# Mutating a helical minibinder against HypG

A loop phenylalanine, surrounded by side chains from two binder helices, was the landmark of this site on the hydrogenase 2 accessory protein HypG from Planctomycetia. All structures and binding effects described here were predicted by computation, not measured.

Target sequence: MCLGIPGKIVRWLERDGVFAQAEVEFDGVRRVVHMACVTEAEEGDFVIVHAGIAISRVDPEEAEQIFKTLAAMGDDEGWQGSESDDTGYES

Starting 88-residue binder: SPEMERLLSEAVARFKNNVNIIRESKDKKEIIRNYNKAARVRDDFLRALERQFKAGLVPEDDVKLYRLVAKMLMRRAKRDAKASLAAN

Predicted complex (target, then binder):
């Protein structure tokens, strides 16, 4: 299993089962995400996204905990969400 | 990989078109033709995925996830084709 990044569903684009897609927001940036595994999710819900695919739905408290865990894994108090560090960080 | 994410979006769009035709058609030949087109879309996607994996651009866990989605798409096309052929 891979770790995913939490994102907030902003707008459904297509809701038909395996073709489902939505705009998902990650720290202010919106991307189109394949939603076939979480077709029951509603706009405003948080989902865990990996490789452009939403793999599970999470509630806001769980999403916040995952964000905190990812920040702690960086073990770098200098990490800045608005300006991502170099892409050389390891998970 | 941004390339694989783009290719997935293209594959989903093509599968959707094929499935829509499969579901709405009353012509058995058209249904079978669009099922075969969907299978070709799957094959092309998986071939591109293999190339990206061998080039080191997609980690193994991502390959597994993309393969799962491709399987889901093809199962939907197969299920709908069977239903449509049985209805006509």
């Amino acid at each position: 299993m891979c770790l995913g990044i939490p994102g907030k569903i902003v707008r459904w684009l297509e809701r038909d089962g395996v073709f489902a897609q939505a705009e998902v927001e990650f720290d202010g940036v919106r991307r189109v995400v394949h939603m076939a595994c979480v077709t029951e999710a509603e706009e405003g819900d948080f989902v865990i996204v990996h490789a452009g695919i939403a793999i599970s739905r999470v509630d806001p408290e769980e999403a916040e905990q995952i964000f905190k865990t990812l920040a702690a894994m960086g073990d770098d108090e200098g990490w800045q969400g608005s300006e991502s560090d170099d892409t050389g960080y390891e998970s | 990989s941004p390339e694989m994410e783009r290719l997935l979006s293209e594959a989903v769009a093509r599968f959707k078109n094929n499935v829509n035709i499969i579901r709405e058609s009353k012509d058995k030949k058209e249904i079978i033709r669009n099922y075969n087109k969907a299978a070709r879309v799957r094959d092309d996607f998986l071939r591109a995925l293999e190339r990206q994996f061998k080039a080191g651009l997609v980690p193994e866990d991502d390959v597994k996830l993309y393969r799962l989605v491709a399987k889901m798409l093809m199962r939907r096309a197969k299920r709908d084709a069977k239903a449509s052929l049985a209805a006509n």

That landmark, Phe19, lay on a target surface that also included Ile53 and His50. Binder helices 1 and 3 covered it. Each round mutated the working design, meaning the best binder so far.

## Round 1: tyrosine 66 to isoleucine, arginine 76 to alanine

On helix 3, Tyr66 hydrogen-bonded to the backbone of target Ala51 and lay against Ala51 and Ile53. Arg76 formed a salt bridge with target Asp16 and touched Val18 and Phe19. The variant scored far below the start and was dropped. It had no reliable pose, perhaps because neither replacement could supply the original polar interaction.

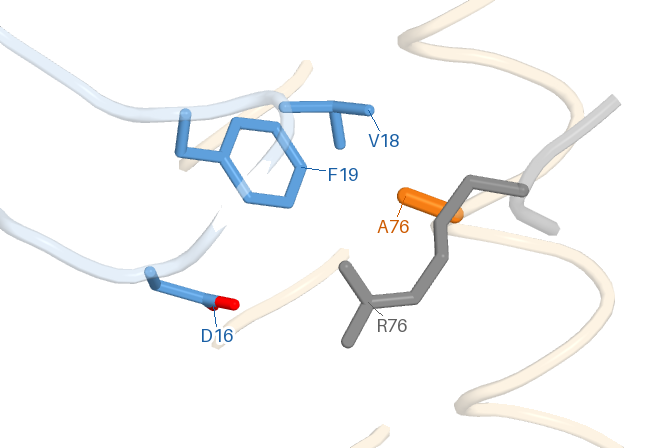
Arginine 76 to alanine beside target Asp16, Val18 and Phe19, with the old side chain gray, the new one orange and target residues blue. Dashes in these pictures mark polar contacts in a single prediction; the text counts only contacts that most of the models share.

## Round 2: tyrosine 66 to valine, arginine 76 to leucine

The same partners of target Ala51 and Asp16 received different aliphatic side chains. Predicted binding was again much weaker, with no dependable placement. Hydrophobic contact alone apparently could not replace this pair.

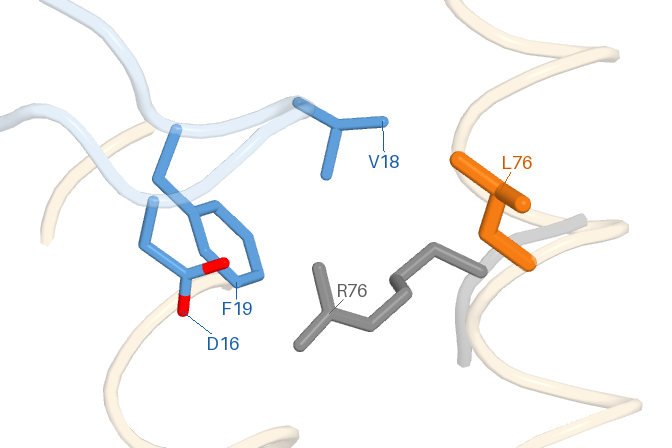
Arginine 76 to leucine, overlaid on the earlier pose, with target Asp16, Val18 and Phe19.

## Round 3: lysine 16 to leucine, arginine 23 to phenylalanine

On helix 1, Lys16 made a salt bridge with target Glu14 and touched Phe19, while Arg23 grazed target Asp16. This pair ranked far lower, and its binding geometry was uncertain. Removing positive charges near target acids was a plausible cause.

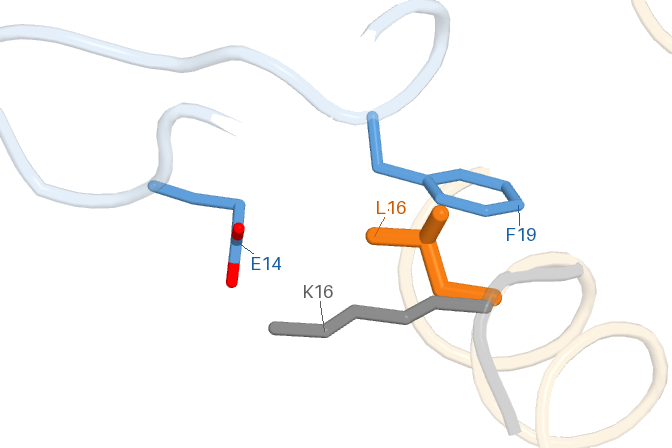
Lysine 16 to leucine, overlaid on the earlier pose, with target Glu14 and Phe19.

## Round 4: leucine 65 to isoleucine, tyrosine 66 to leucine

Binder Leu65 rested on target His50, Ile53 and Ile55, beside the tyrosine's bond to Ala51. The mutations were predicted to be very damaging. No trustworthy pose emerged; altered branching, the missing hydroxyl or both may have been responsible.

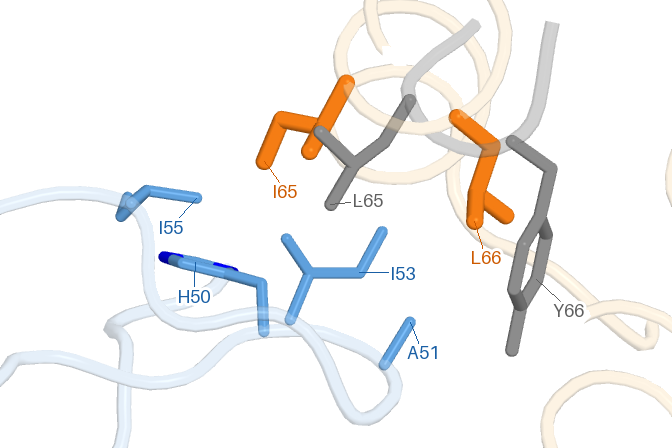
Leucine 65 to isoleucine and tyrosine 66 to leucine, with target His50, Ala51, Ile53 and Ile55.

## Round 5: alanine 48 to serine, aspartate 62 to glutamate

Ala48, on helix 2, had no consistent target contact. Asp62, on helix 3, hydrogen-bonded to target His50 and touched Ala51. The variant scored above the start and became the working design.

Glu62 still lay against both target residues, but the hydrogen bond to His50 now came from binder Asp61, and binder Met72 gained contact with target Val18. Ser48 remained outside the interface, so the longer acid was the likelier contributor, though it was not tested alone.

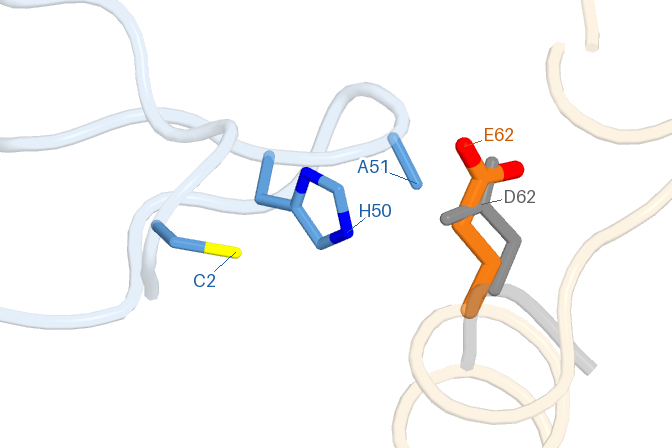
Aspartate 62 to glutamate, with target Cys2, His50 and Ala51.

## Round 6: proline 2 to glutamate, phenylalanine 15 to valine

On helix 1, Pro2 had no lasting target contact, and Phe15 by now only brushed target Phe19. The pair ranked higher, and both mutations were kept. Val15 settled against Phe19, while Glu2 found no regular partner. The compact valine may have fitted the ring better, or glutamate may have suited the start of the helix.

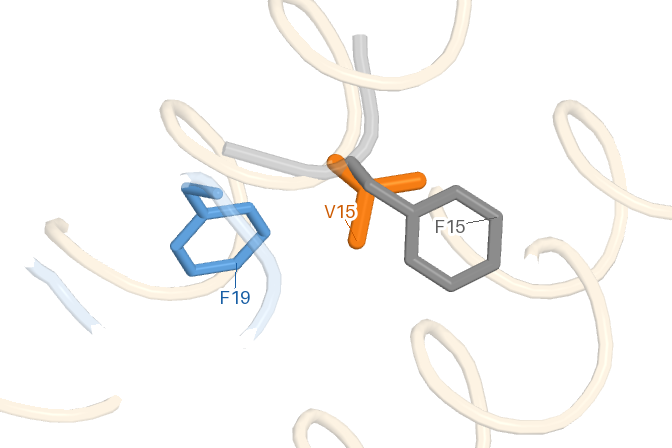
Phenylalanine 15 to valine, with target Phe19.

## Round 7: serine 9 to arginine, leucine 65 to tyrosine

In the working design, Ser9 on helix 1 hydrogen-bonded to target His34, and Leu65 still covered target His50, Ile53 and Ile55. Predicted binding became far weaker. The variant could not be placed reliably, and either larger side chain might have crowded the interface.

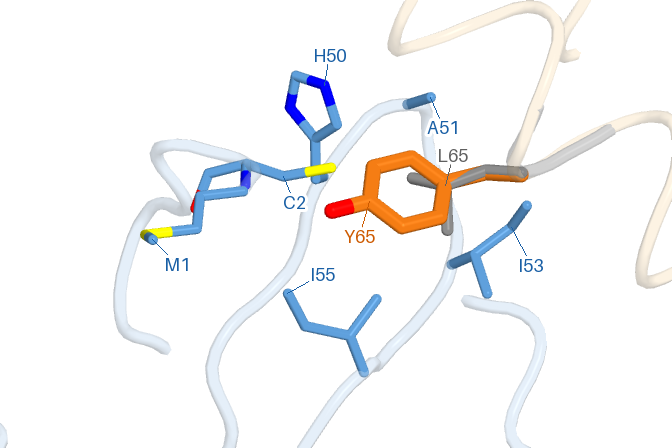
Leucine 65 to tyrosine, overlaid on the earlier pose, with target residues including His50, Ile53 and Ile55.

## Round 8: leucine 8 to phenylalanine, serine 9 to leucine

Binder Leu8 sat against target His34 and Ile53, next to the serine's bond to His34. This variant scored below the working design. Phe8 kept the same partners and binder Val69 gained contact with His34, but Leu9 touched target Val32 instead. The added packing probably did not repay the lost hydrogen bond.

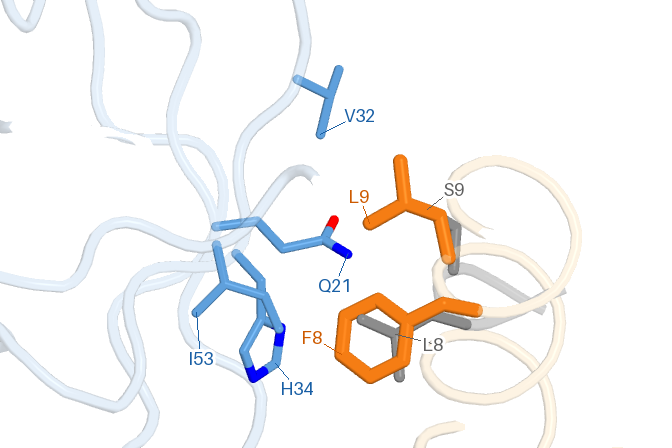
Leucine 8 to phenylalanine and serine 9 to leucine, with target Gln21, Val32, His34 and Ile53.

## Round 9: leucine 8 to methionine, valine 15 to methionine

Leu8 contacted target His34 and Ile53, and Val15 contacted target Phe19. The double methionine ranked lower.

Met8 retained its partners, but Met15 hardly reached Phe19. Although binder Val69 picked up target His34, Ser9 lost its bond to that histidine, and binder Glu5 lost a salt bridge with target Arg31. The longer side chains may have nudged helix 1.

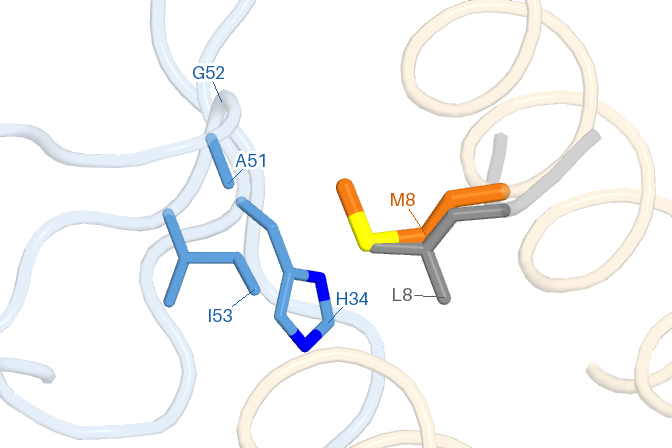
Leucine 8 to methionine, with target His34, Ala51, Gly52 and Ile53.

## Round 10: lysine 16 to serine

Lys16 paired with target Glu14 and leaned on Phe19. This single mutation was predicted to be severely damaging, leaving no credible pose. Serine lacks both the charge and the long hydrocarbon stem, and losing these could also explain round 3.

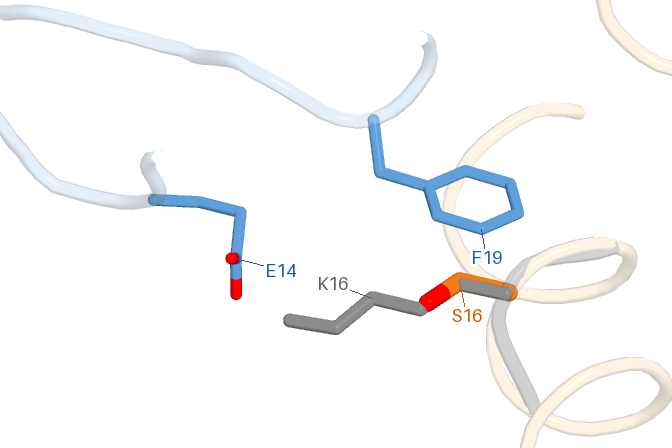
Lysine 16 to serine, overlaid on the earlier pose, with target Glu14 and Phe19.

## Round 11: valine 12 to threonine, glutamate 62 to arginine

Val12, on helix 1, touched target Phe19 and His34, while Glu62 met target His50 and Ala51. The variant scored far below the working design, with its placement unresolved. Either a hydroxyl in a nonpolar contact or the charge reversal could have been at fault.

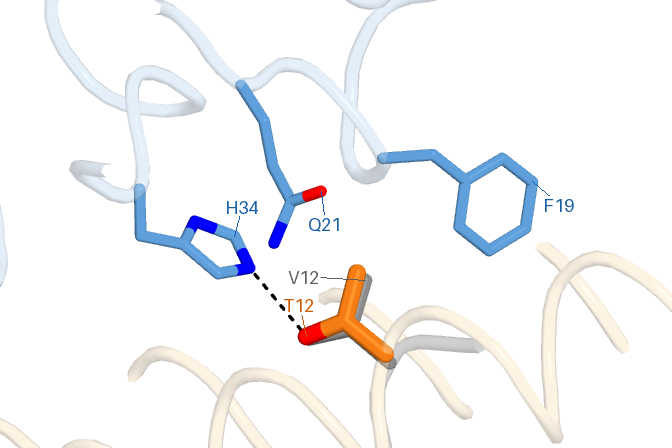
Valine 12 to threonine, with target Phe19, Gln21 and His34.

## Round 12: leucine 8 to methionine, leucine 65 to isoleucine

Both binder leucines touched target Ile53, with Leu8 also on His34 and Leu65 on His50 and Ile55. The combination ranked much lower.

Met8 added target Gly52, and Ile65 exchanged target Ile55 for Ala51. Binder Tyr66 and Met72 lost contact with target Ile53 and Ala36, respectively. As in round 4, branching near the backbone may have unsettled helix 3, though isoleucine was never tried alone.

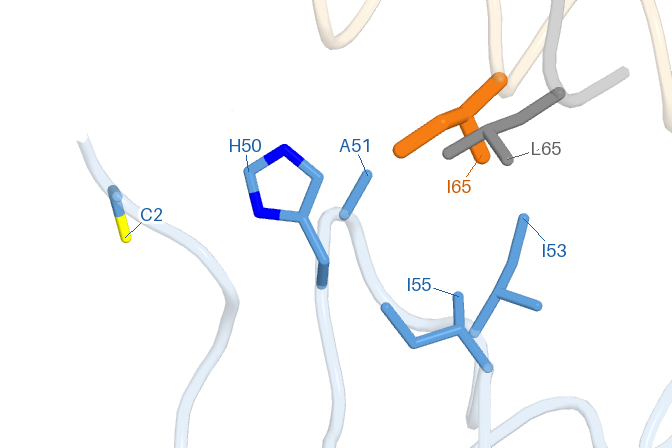
Leucine 65 to isoleucine, with target Cys2, His50, Ala51, Ile53 and Ile55.

## Round 13: glutamate 62 to leucine

Glu62 presented an acid to target His50 and Ala51. With leucine there, predicted binding was much weaker. Leu62 touched only Ala51, binder Asp61 lost its bond to His50, and binder Val69 left target Ile53. The acid seemed to help position this stretch of helix.

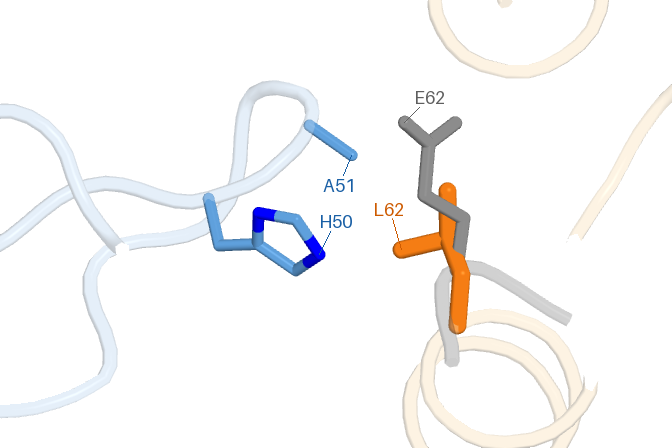
Glutamate 62 to leucine, with target His50 and Ala51.

## Round 14: glutamate 62 to lysine

The same neighbor of target His50 and Ala51 now had its charge reversed. The variant ranked far lower. Lys62 kept both partners, so contacts did not explain the drop, but a preference for negative charge would fit every substitution here.

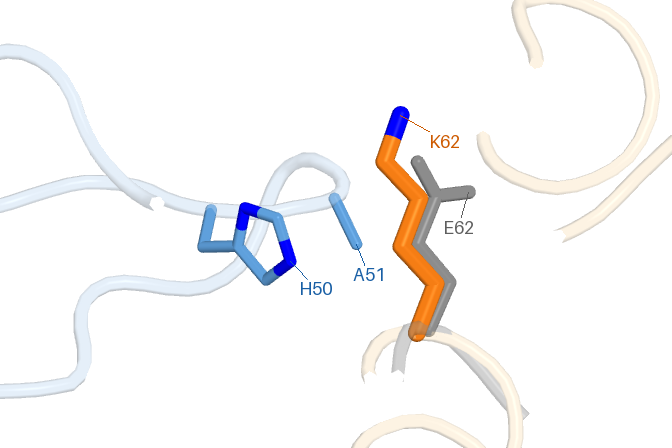
Glutamate 62 to lysine, with target His50 and Ala51.

## Round 15: arginine 76 to tyrosine

Arg76 bridged to target Asp16 and lay across Val18 and Phe19. The mutation was predicted to be highly damaging. Tyr76 touched target Gly17 and Val18, giving up both the salt bridge and Phe19. Together with rounds 1 and 2, this suggested that the loop favored a long, positive side chain.

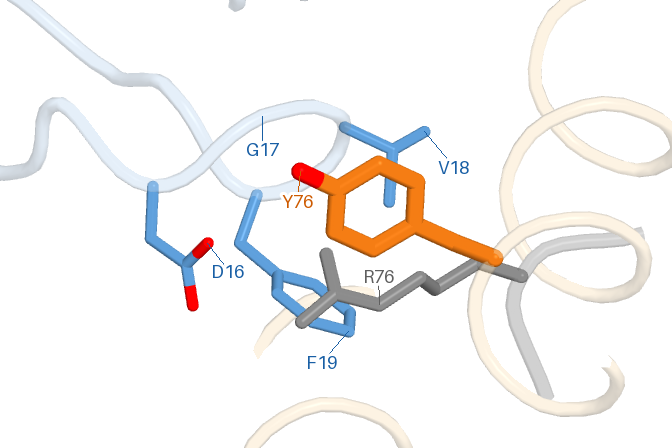
Arginine 76 to tyrosine, with target Asp16, Gly17, Val18 and Phe19.

## Round 16: valine 69 to phenylalanine

Val69, on helix 3, touched only target Ile53. The variant scored above the working design and replaced it. Phe69 reached target Val18, His34 and Ala36 as well as Ile53, although binder Met72 lost Ala36. The ring probably filled space that valine had left open.

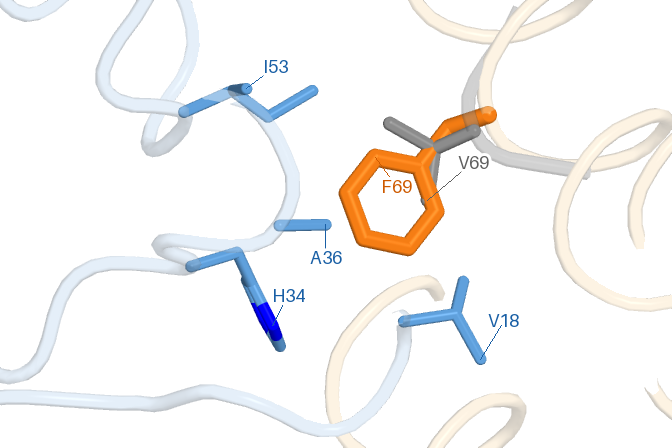
Valine 69 to phenylalanine, with target Val18, His34, Ala36 and Ile53.

## The resulting design

The best design came from round 16 and ranked far higher than the start. It carried Glu2, Val15, Ser48, Glu62 and Phe69, and its interface was predicted with confidence.

Final sequence: SEEMERLLSEAVARVKNNVNIIRESKDKKEIIRNYNKAARVRDDFLRSLERQFKAGLVPEDEVKLYRLFAKMLMRRAKRDAKASLAAN

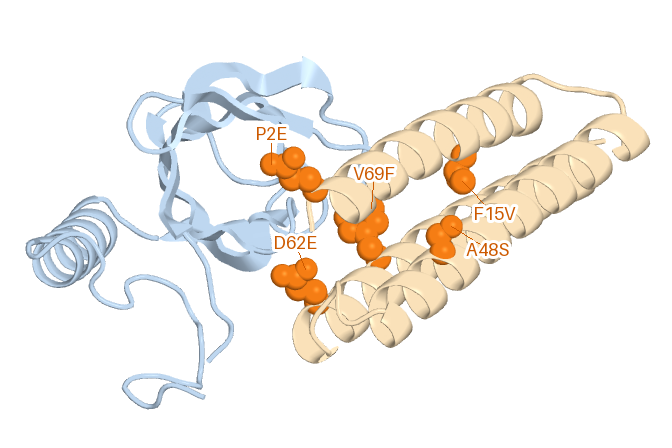
The final complex, with the target pale blue, the binder pale orange and side chains that differ from the start as orange spheres.

## What HypG wanted from a binder

The predictions favored a closely fitted hydrophobic center. Binder Val12, Val15, Val19 and Leu73 surrounded target Phe19, while binder Leu8, Leu65, Tyr66 and Phe69 covered target Ile53. The aromatic ring at position 69 was the only gain isolated by a single mutation.

Around that center, they favored long, positive side chains at binder positions 16 and 76, facing target Glu14 and Asp16, and an acid at position 62 beside target His50. Binder Arg23 also paired with Asp16 in the final model. Binder Ser9, Asp61 and Tyr66 supplied hydrogen bonds to target His34, His50 and the Ala51 backbone, respectively.

The clearest changes to avoid were removing the charges at binder positions 16, 62 and 76, or reversing the one at 62. Replacing binder Leu8, Ser9, Val12, Leu65 or Tyr66 was also disfavored, though that evidence came entirely from paired mutations.